Scientist: This site on bacterial ribosome-binding factor A mixes a leucine-bearing helix with charged side chains. How does a minibinder cover the greasy parts while accommodating the charges?

Target: MGSYRLSKVRELIREEASLIIQNELKDPRIGFVTVTDVKLSSDLRYAQIFVSILEDKEKRKQTLEGLKSATPYIRKEIGKRIKLRYAPEIRITFDKSLESKTKLIKLLGSLH

Starting binder: SRLARLLERLFEQFLKKYGIDPWADLEEAMDRFVPYLAEKLKQFLREGKLTKGEVLQIVDIFVEFYRAMDVEYQRRQEQ

A model of the two together, with the target as the first chain:
Amino acid sequence: MGSYRLSKVRELIREEASLIIQNELKDPRIGFVTVTDVKLSSDLRYAQIFVSILEDKEKRKQTLEGLKSATPYIRKEIGKRIKLRYAPEIRITFDKSLESKTKLIKLLGSLH
Amino acid sequence: SRLARLLERLFEQFLKKYGIDPWADLEEAMDRFVPYLAEKLKQFLREGKLTKGEVLQIVDIFVEFYRAMDVEYQRRQEQ
């Protein structure tokens, strides 16, 4: 029961964070962002939102700065939309695992 | 799972072999682990110890492992 609720809340956060980040932020620093995963603590107090940014290093930095500035807004909106008594603390992180996956696949594919 | 345990063992062996503390700089540790992991997976493929499908499963397990390590890394930086 607890793991089902945790999984459900995580998926709701993923959906709402995607909508907010893609359609509802007005900061011009924010480029093209995809939410790739959400990790939610078992006590529902902390959510880490992983993002992919398909832009060069300088624009990526600007986008992450814009997302950091928008974090209090994103937290407030998520809490409202999924009707949690206390909105989790939000951290937005560039998804380094996907870059590493790409490198790993490339290295494995060099044998084919 | 069997494949998740294998990945964890390879990571532990990697850390021990090179004397790496992943909590000092996780991104650097993982950047160095990727080619190590690739070589071990290629070796296991050549030896018939893993199938191609199992190697692809390990790639997906690695993504989740990295994300989990990143969560823990961030928690440690807050202390």

Colleague: It starts with its second and third helices against the site. Every structure and outcome here is a computed prediction, with no experimental measurement behind it.

Scientist: What about E to W at position 27, in helix 2?

Colleague: That is expected to enhance affinity. Glutamate rests against target K96, while tryptophan also reaches F94, plausibly burying more nonpolar surface. This candidate becomes the incumbent, the design to beat.

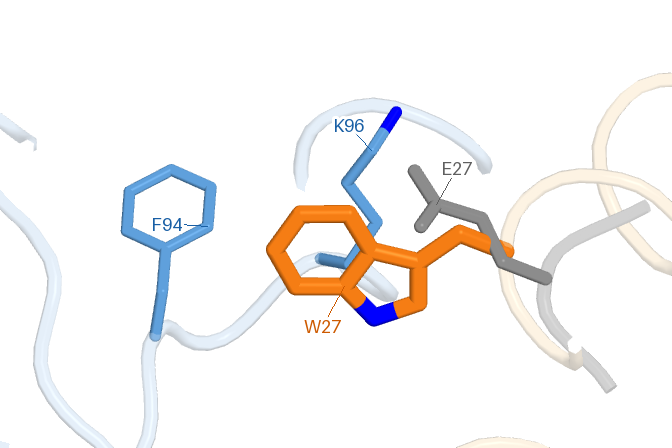
E to W at position 27 near target F94 and K96, with the old side chain gray, the new orange and target residues blue. These views use one predicted model apiece and draw its polar contacts as dashes; some don't hold up in repeat predictions, and the text doesn't count them.

Scientist: And L to G at position 37, in the same helix?

Colleague: Expect a far weaker binder. Leucine lies against target L104; with glycine, no reliable pose emerges. Losing the side chain and loosening the helix could both matter.

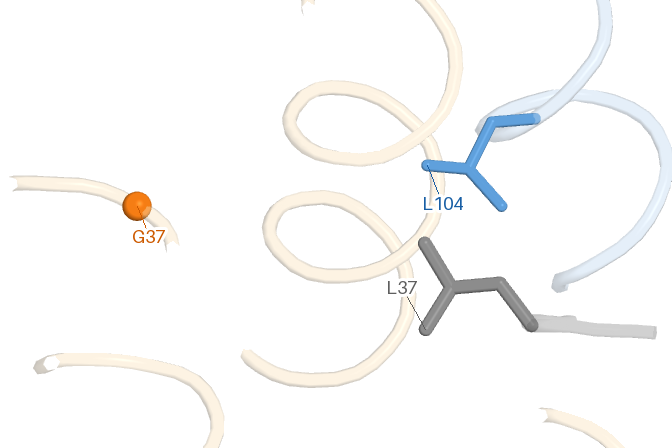
L to G at position 37 near target L104, overlaid on the earlier pose.

Scientist: V to F at position 59, in helix 3?

Colleague: The change is expected to reduce affinity. Valine touches target K101, L104 and I105. Phenylalanine adds L108, but binder V55 loses L108 and binder L45 loses target L111, suggesting the ring displaces its neighbours.

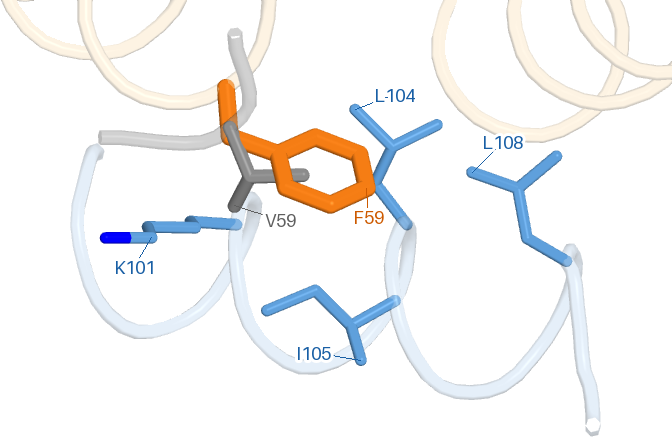
V to F at position 59 among target K101, L104, I105 and L108.

Scientist: R to Q at position 67, further along?

Colleague: Predicted affinity is essentially unchanged. Salt bridges to target D37 and D95 give way to hydrogen bonds with K39 and D95, which may compensate. The incumbent keeps arginine.

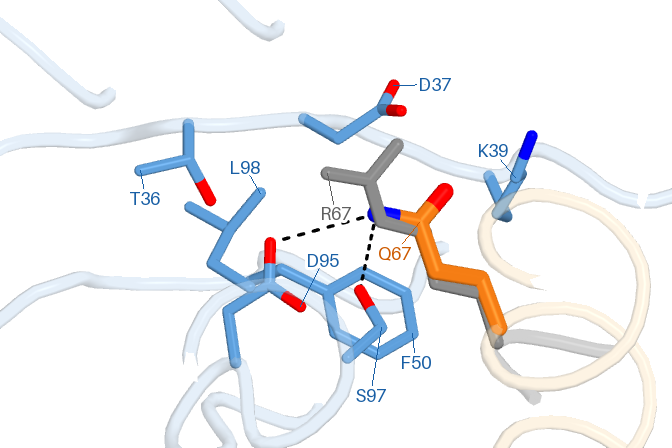
R to Q at position 67 near target D37, K39, F50 and D95.

Scientist: L to P at position 37?

Colleague: This is expected to reduce affinity sharply. The model cannot place the binder confidently. Proline disrupts helical hydrogen bonding and, like glycine, probably cannot replace leucine against target L104.

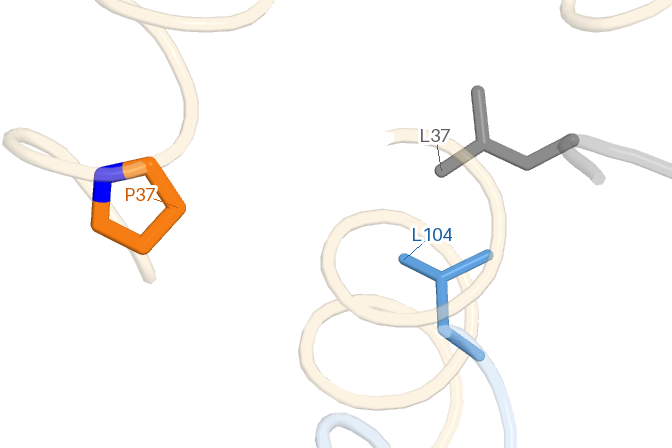
L to P at position 37 near target L104, overlaid on the earlier pose.

Scientist: K to S at position 52 with E to R at position 64, both in helix 3?

Colleague: Expected affinity stays about level. Binder K52 touches target L111, and binder E64 pairs with target K39 while sitting near the like-charged D37. Neither replacement keeps a steady contact, so these interactions look dispensable together. Neither change is kept.

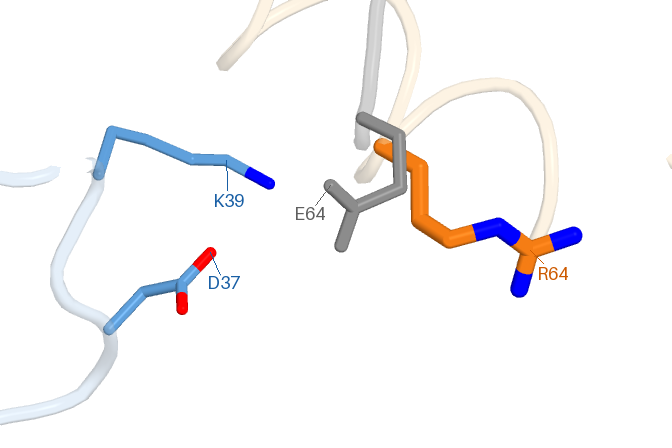
E to R at position 64 near target D37 and K39.

Scientist: D to T at position 31, in helix 2?

Colleague: This candidate is expected to be a stronger binder. The incumbent's aspartate forms a salt bridge with target K96, whereas threonine only grazes K103. Binder V34 gains contact with target S100, hinting at a closer fit, though the contacts explain little. T31 joins W27 in the incumbent.

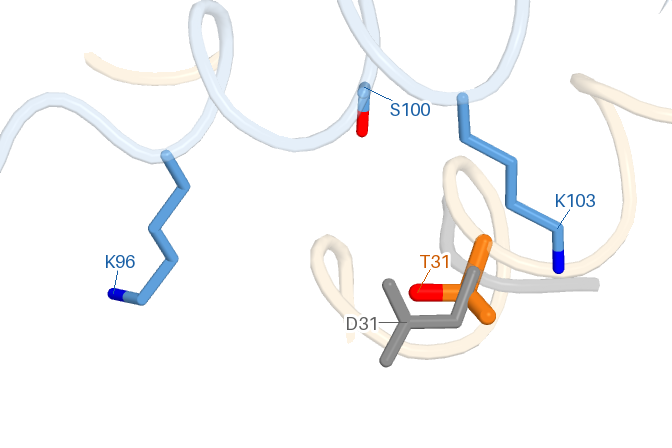
D to T at position 31 near target K96, S100 and K103.

Scientist: T to V at position 31 with V to L at position 71, in helix 3?

Colleague: Together they are expected to reduce affinity greatly. Position 31 still just brushes target K103. Position 71 keeps target K39 and Q48 but loses F50. That lost aromatic contact may matter, but neither change can be singled out.

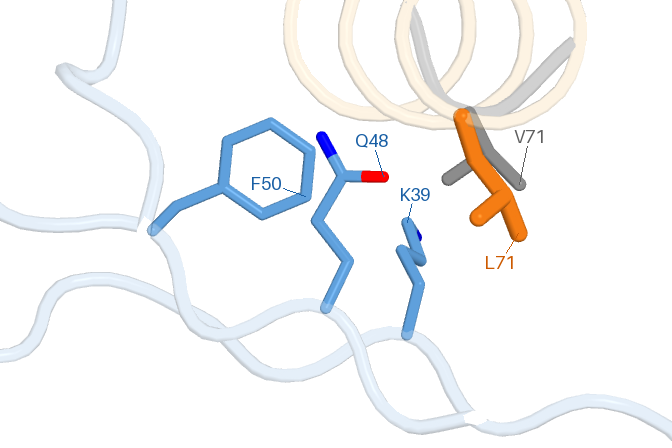
V to L at position 71 near target K39, Q48 and F50.

Scientist: L to K at position 56 with R to K at position 67, both in helix 3?

Colleague: A much weaker binder is expected, with no dependable pose. Binder L56 has no steady target contact but might support the fold. Lysine at 67 might not reproduce arginine's bridges to target D37 and D95. Either could be responsible.

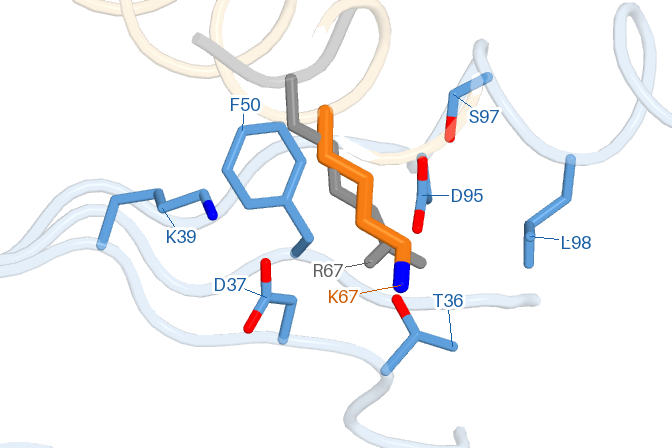
R to K at position 67 near target D37, F50 and D95, overlaid on the earlier pose.

Scientist: W back to E at position 27?

Colleague: That is expected to reduce affinity markedly. Glutamate keeps contact with target K96 and adds a salt bridge to target R60. However, binder D70, V71 and Q74 lose target F50, K39 and R91 respectively, so helix 3 seems to sit less well.

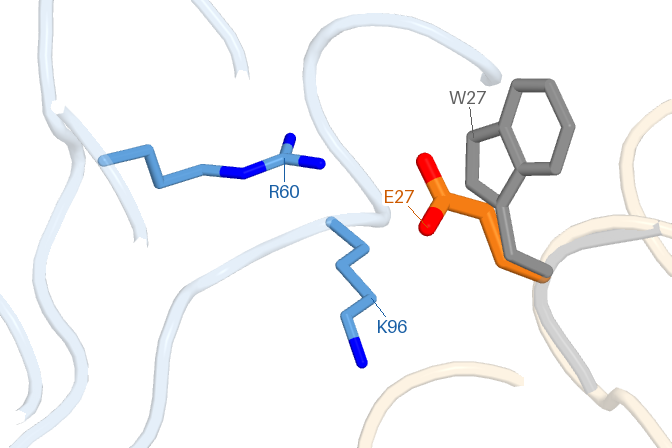
W to E at position 27 near target R60 and K96, with the old binder overlaid on the new pose.

Scientist: W to E at position 27 with D to S at position 70, in helix 3?

Colleague: The pair is expected to enhance affinity. Binder E27 now forms salt bridges with both target R60 and K96. Serine gives up aspartate's contact with target F50 and skims T93 and F94, while binder V63 gains target L98. Since glutamate alone fares badly, serine makes the difference in this setting, perhaps by removing a charge from beside an aromatic ring. The incumbent now has E27, T31 and S70.

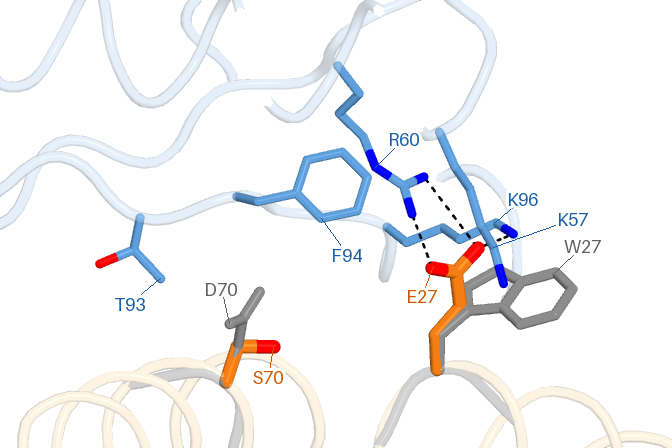
W to E at position 27 and D to S at position 70 near target R60, T93, F94 and K96, with the old binder overlaid on the new pose.

Scientist: E to R at position 27 with E to Q at position 64?

Colleague: This candidate is expected to be a far weaker binder. Arginine trades the bridges to target R60 and K96 for one to E99, and glutamine turns the bridge to target K39 into a hydrogen bond. Less acid facing these basic residues is a plausible cause, but the changes cannot be separated.

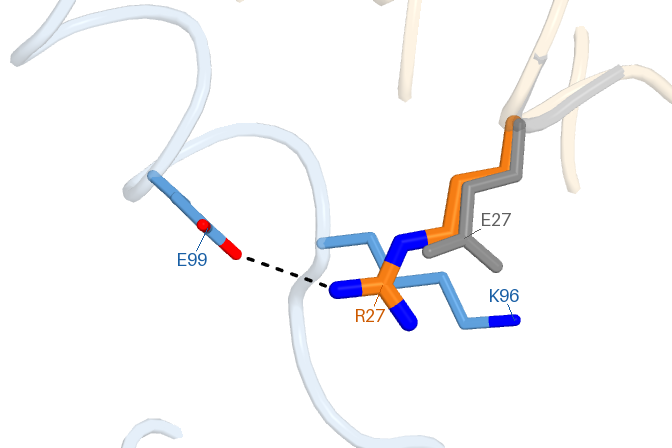
E to R at position 27 near target K96 and E99, with the old binder overlaid on the new pose.

Scientist: A to L at position 38, in helix 2?

Colleague: Leucine is expected to reduce affinity. It keeps alanine's contact with target L107 and adds L108, but binder V59 loses target L104. The extra bulk may prop the helices apart.

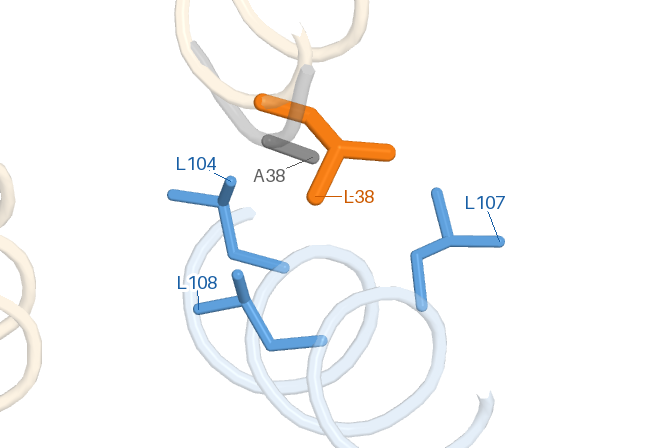
A to L at position 38 near target L104, L107 and L108.

Scientist: V to T at position 59?

Colleague: Little difference in affinity is expected. Threonine, shaped much like valine, holds target K101 and L104 but lets go of I105. Valine stays.

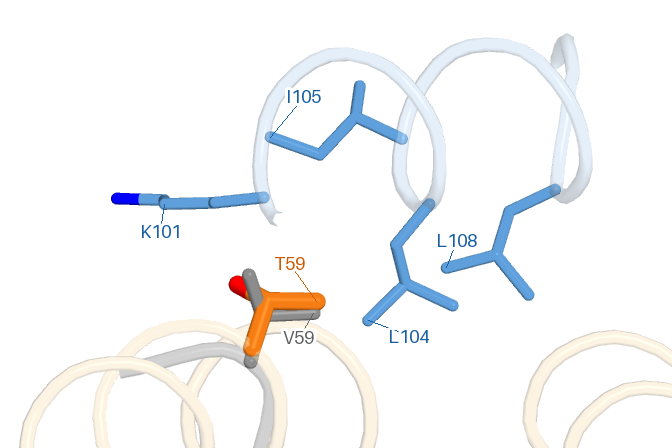
V to T at position 59 among target K101, L104, I105 and L108.

Scientist: V to I at position 59?

Colleague: Again, predicted affinity holds steady, and valine stays. Isoleucine retains valine's contacts and adds target L108. Phenylalanine reaches it too, so compact, branched shape seems more important than reach.

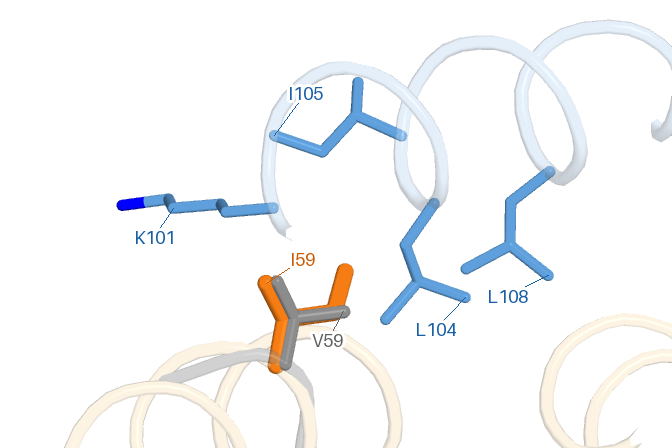
V to I at position 59 among target K101, L104, I105 and L108.

Scientist: E to Y at position 78, at the end of helix 3?

Colleague: That is expected to reduce affinity substantially. Tyrosine lies against target R91 but cannot replace glutamate's salt bridge. Binder E27 also loses its bridge to target R60, so the pose may shift despite some new contacts along helix 3.

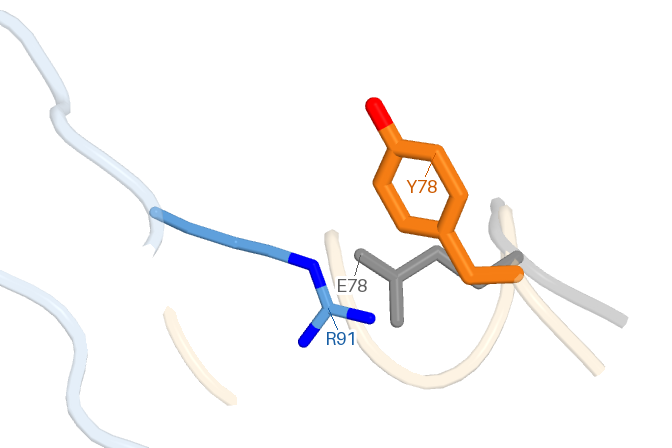
E to Y at position 78 near target R91, with the old binder overlaid on the new pose.

Scientist: P to L at position 35, in helix 2?

Colleague: It is expected to bind about as well. Leucine settles against target L107, which proline hardly reaches, but this extra contact apparently adds little. Proline stays.

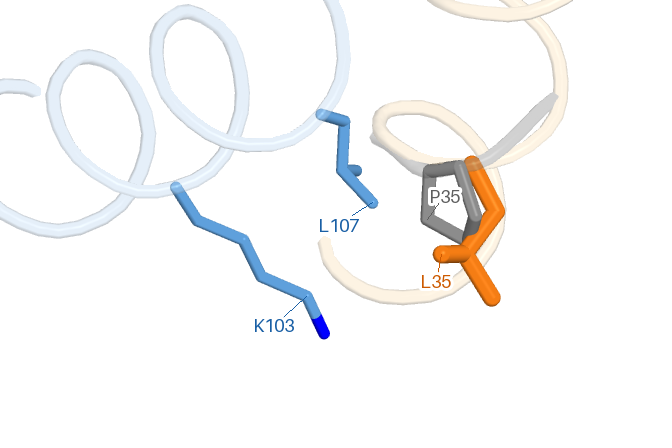
P to L at position 35 near target K103 and L107.

Scientist: Which design comes out best overall?

Colleague: The one with D to T at position 31 and D to S at position 70, with position 27 back at its original glutamate. It is expected to be a far stronger binder than the start, and its interface is modelled confidently.

Final binder: SRLARLLERLFEQFLKKYGIDPWADLEEAMTRFVPYLAEKLKQFLREGKLTKGEVLQIVDIFVEFYRAMSVEYQRRQEQ

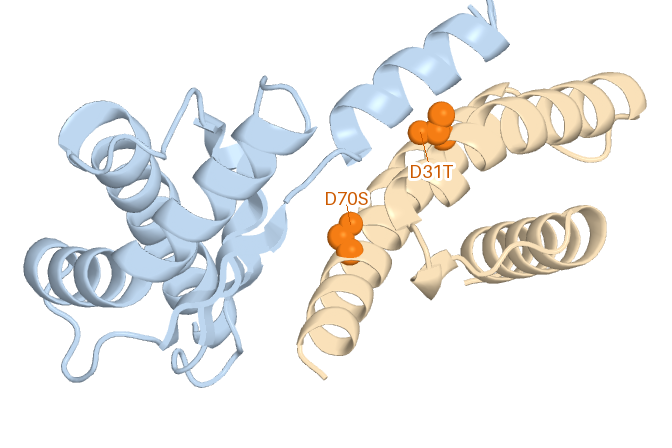
The final complex, with the target pale blue, the binder pale orange and side chains differing from the start as orange spheres.

Scientist: So what does this target want?

Colleague: The predictions favor a snug nonpolar face against target L104, L107 and L108: leucine at binder position 37, small alanine at 38 and a compact, branched residue at 59, alongside binder V34, L41, V55 and F62. Binder V71 covers target F50, and position 67 accepts arginine or glutamine near target D37 and D95.

They also favor selective placement of acids: glutamate at 78 for target R91, and at 27 for target R60 and K96, provided position 70 is serine. With aspartate at 70, tryptophan does better at 27. Neutral threonine is preferred to aspartate at 31. Avoid glycine or proline at 37, leucine at 38, phenylalanine at 59 and tyrosine at 78, and do not assume that an added contact raises predicted affinity.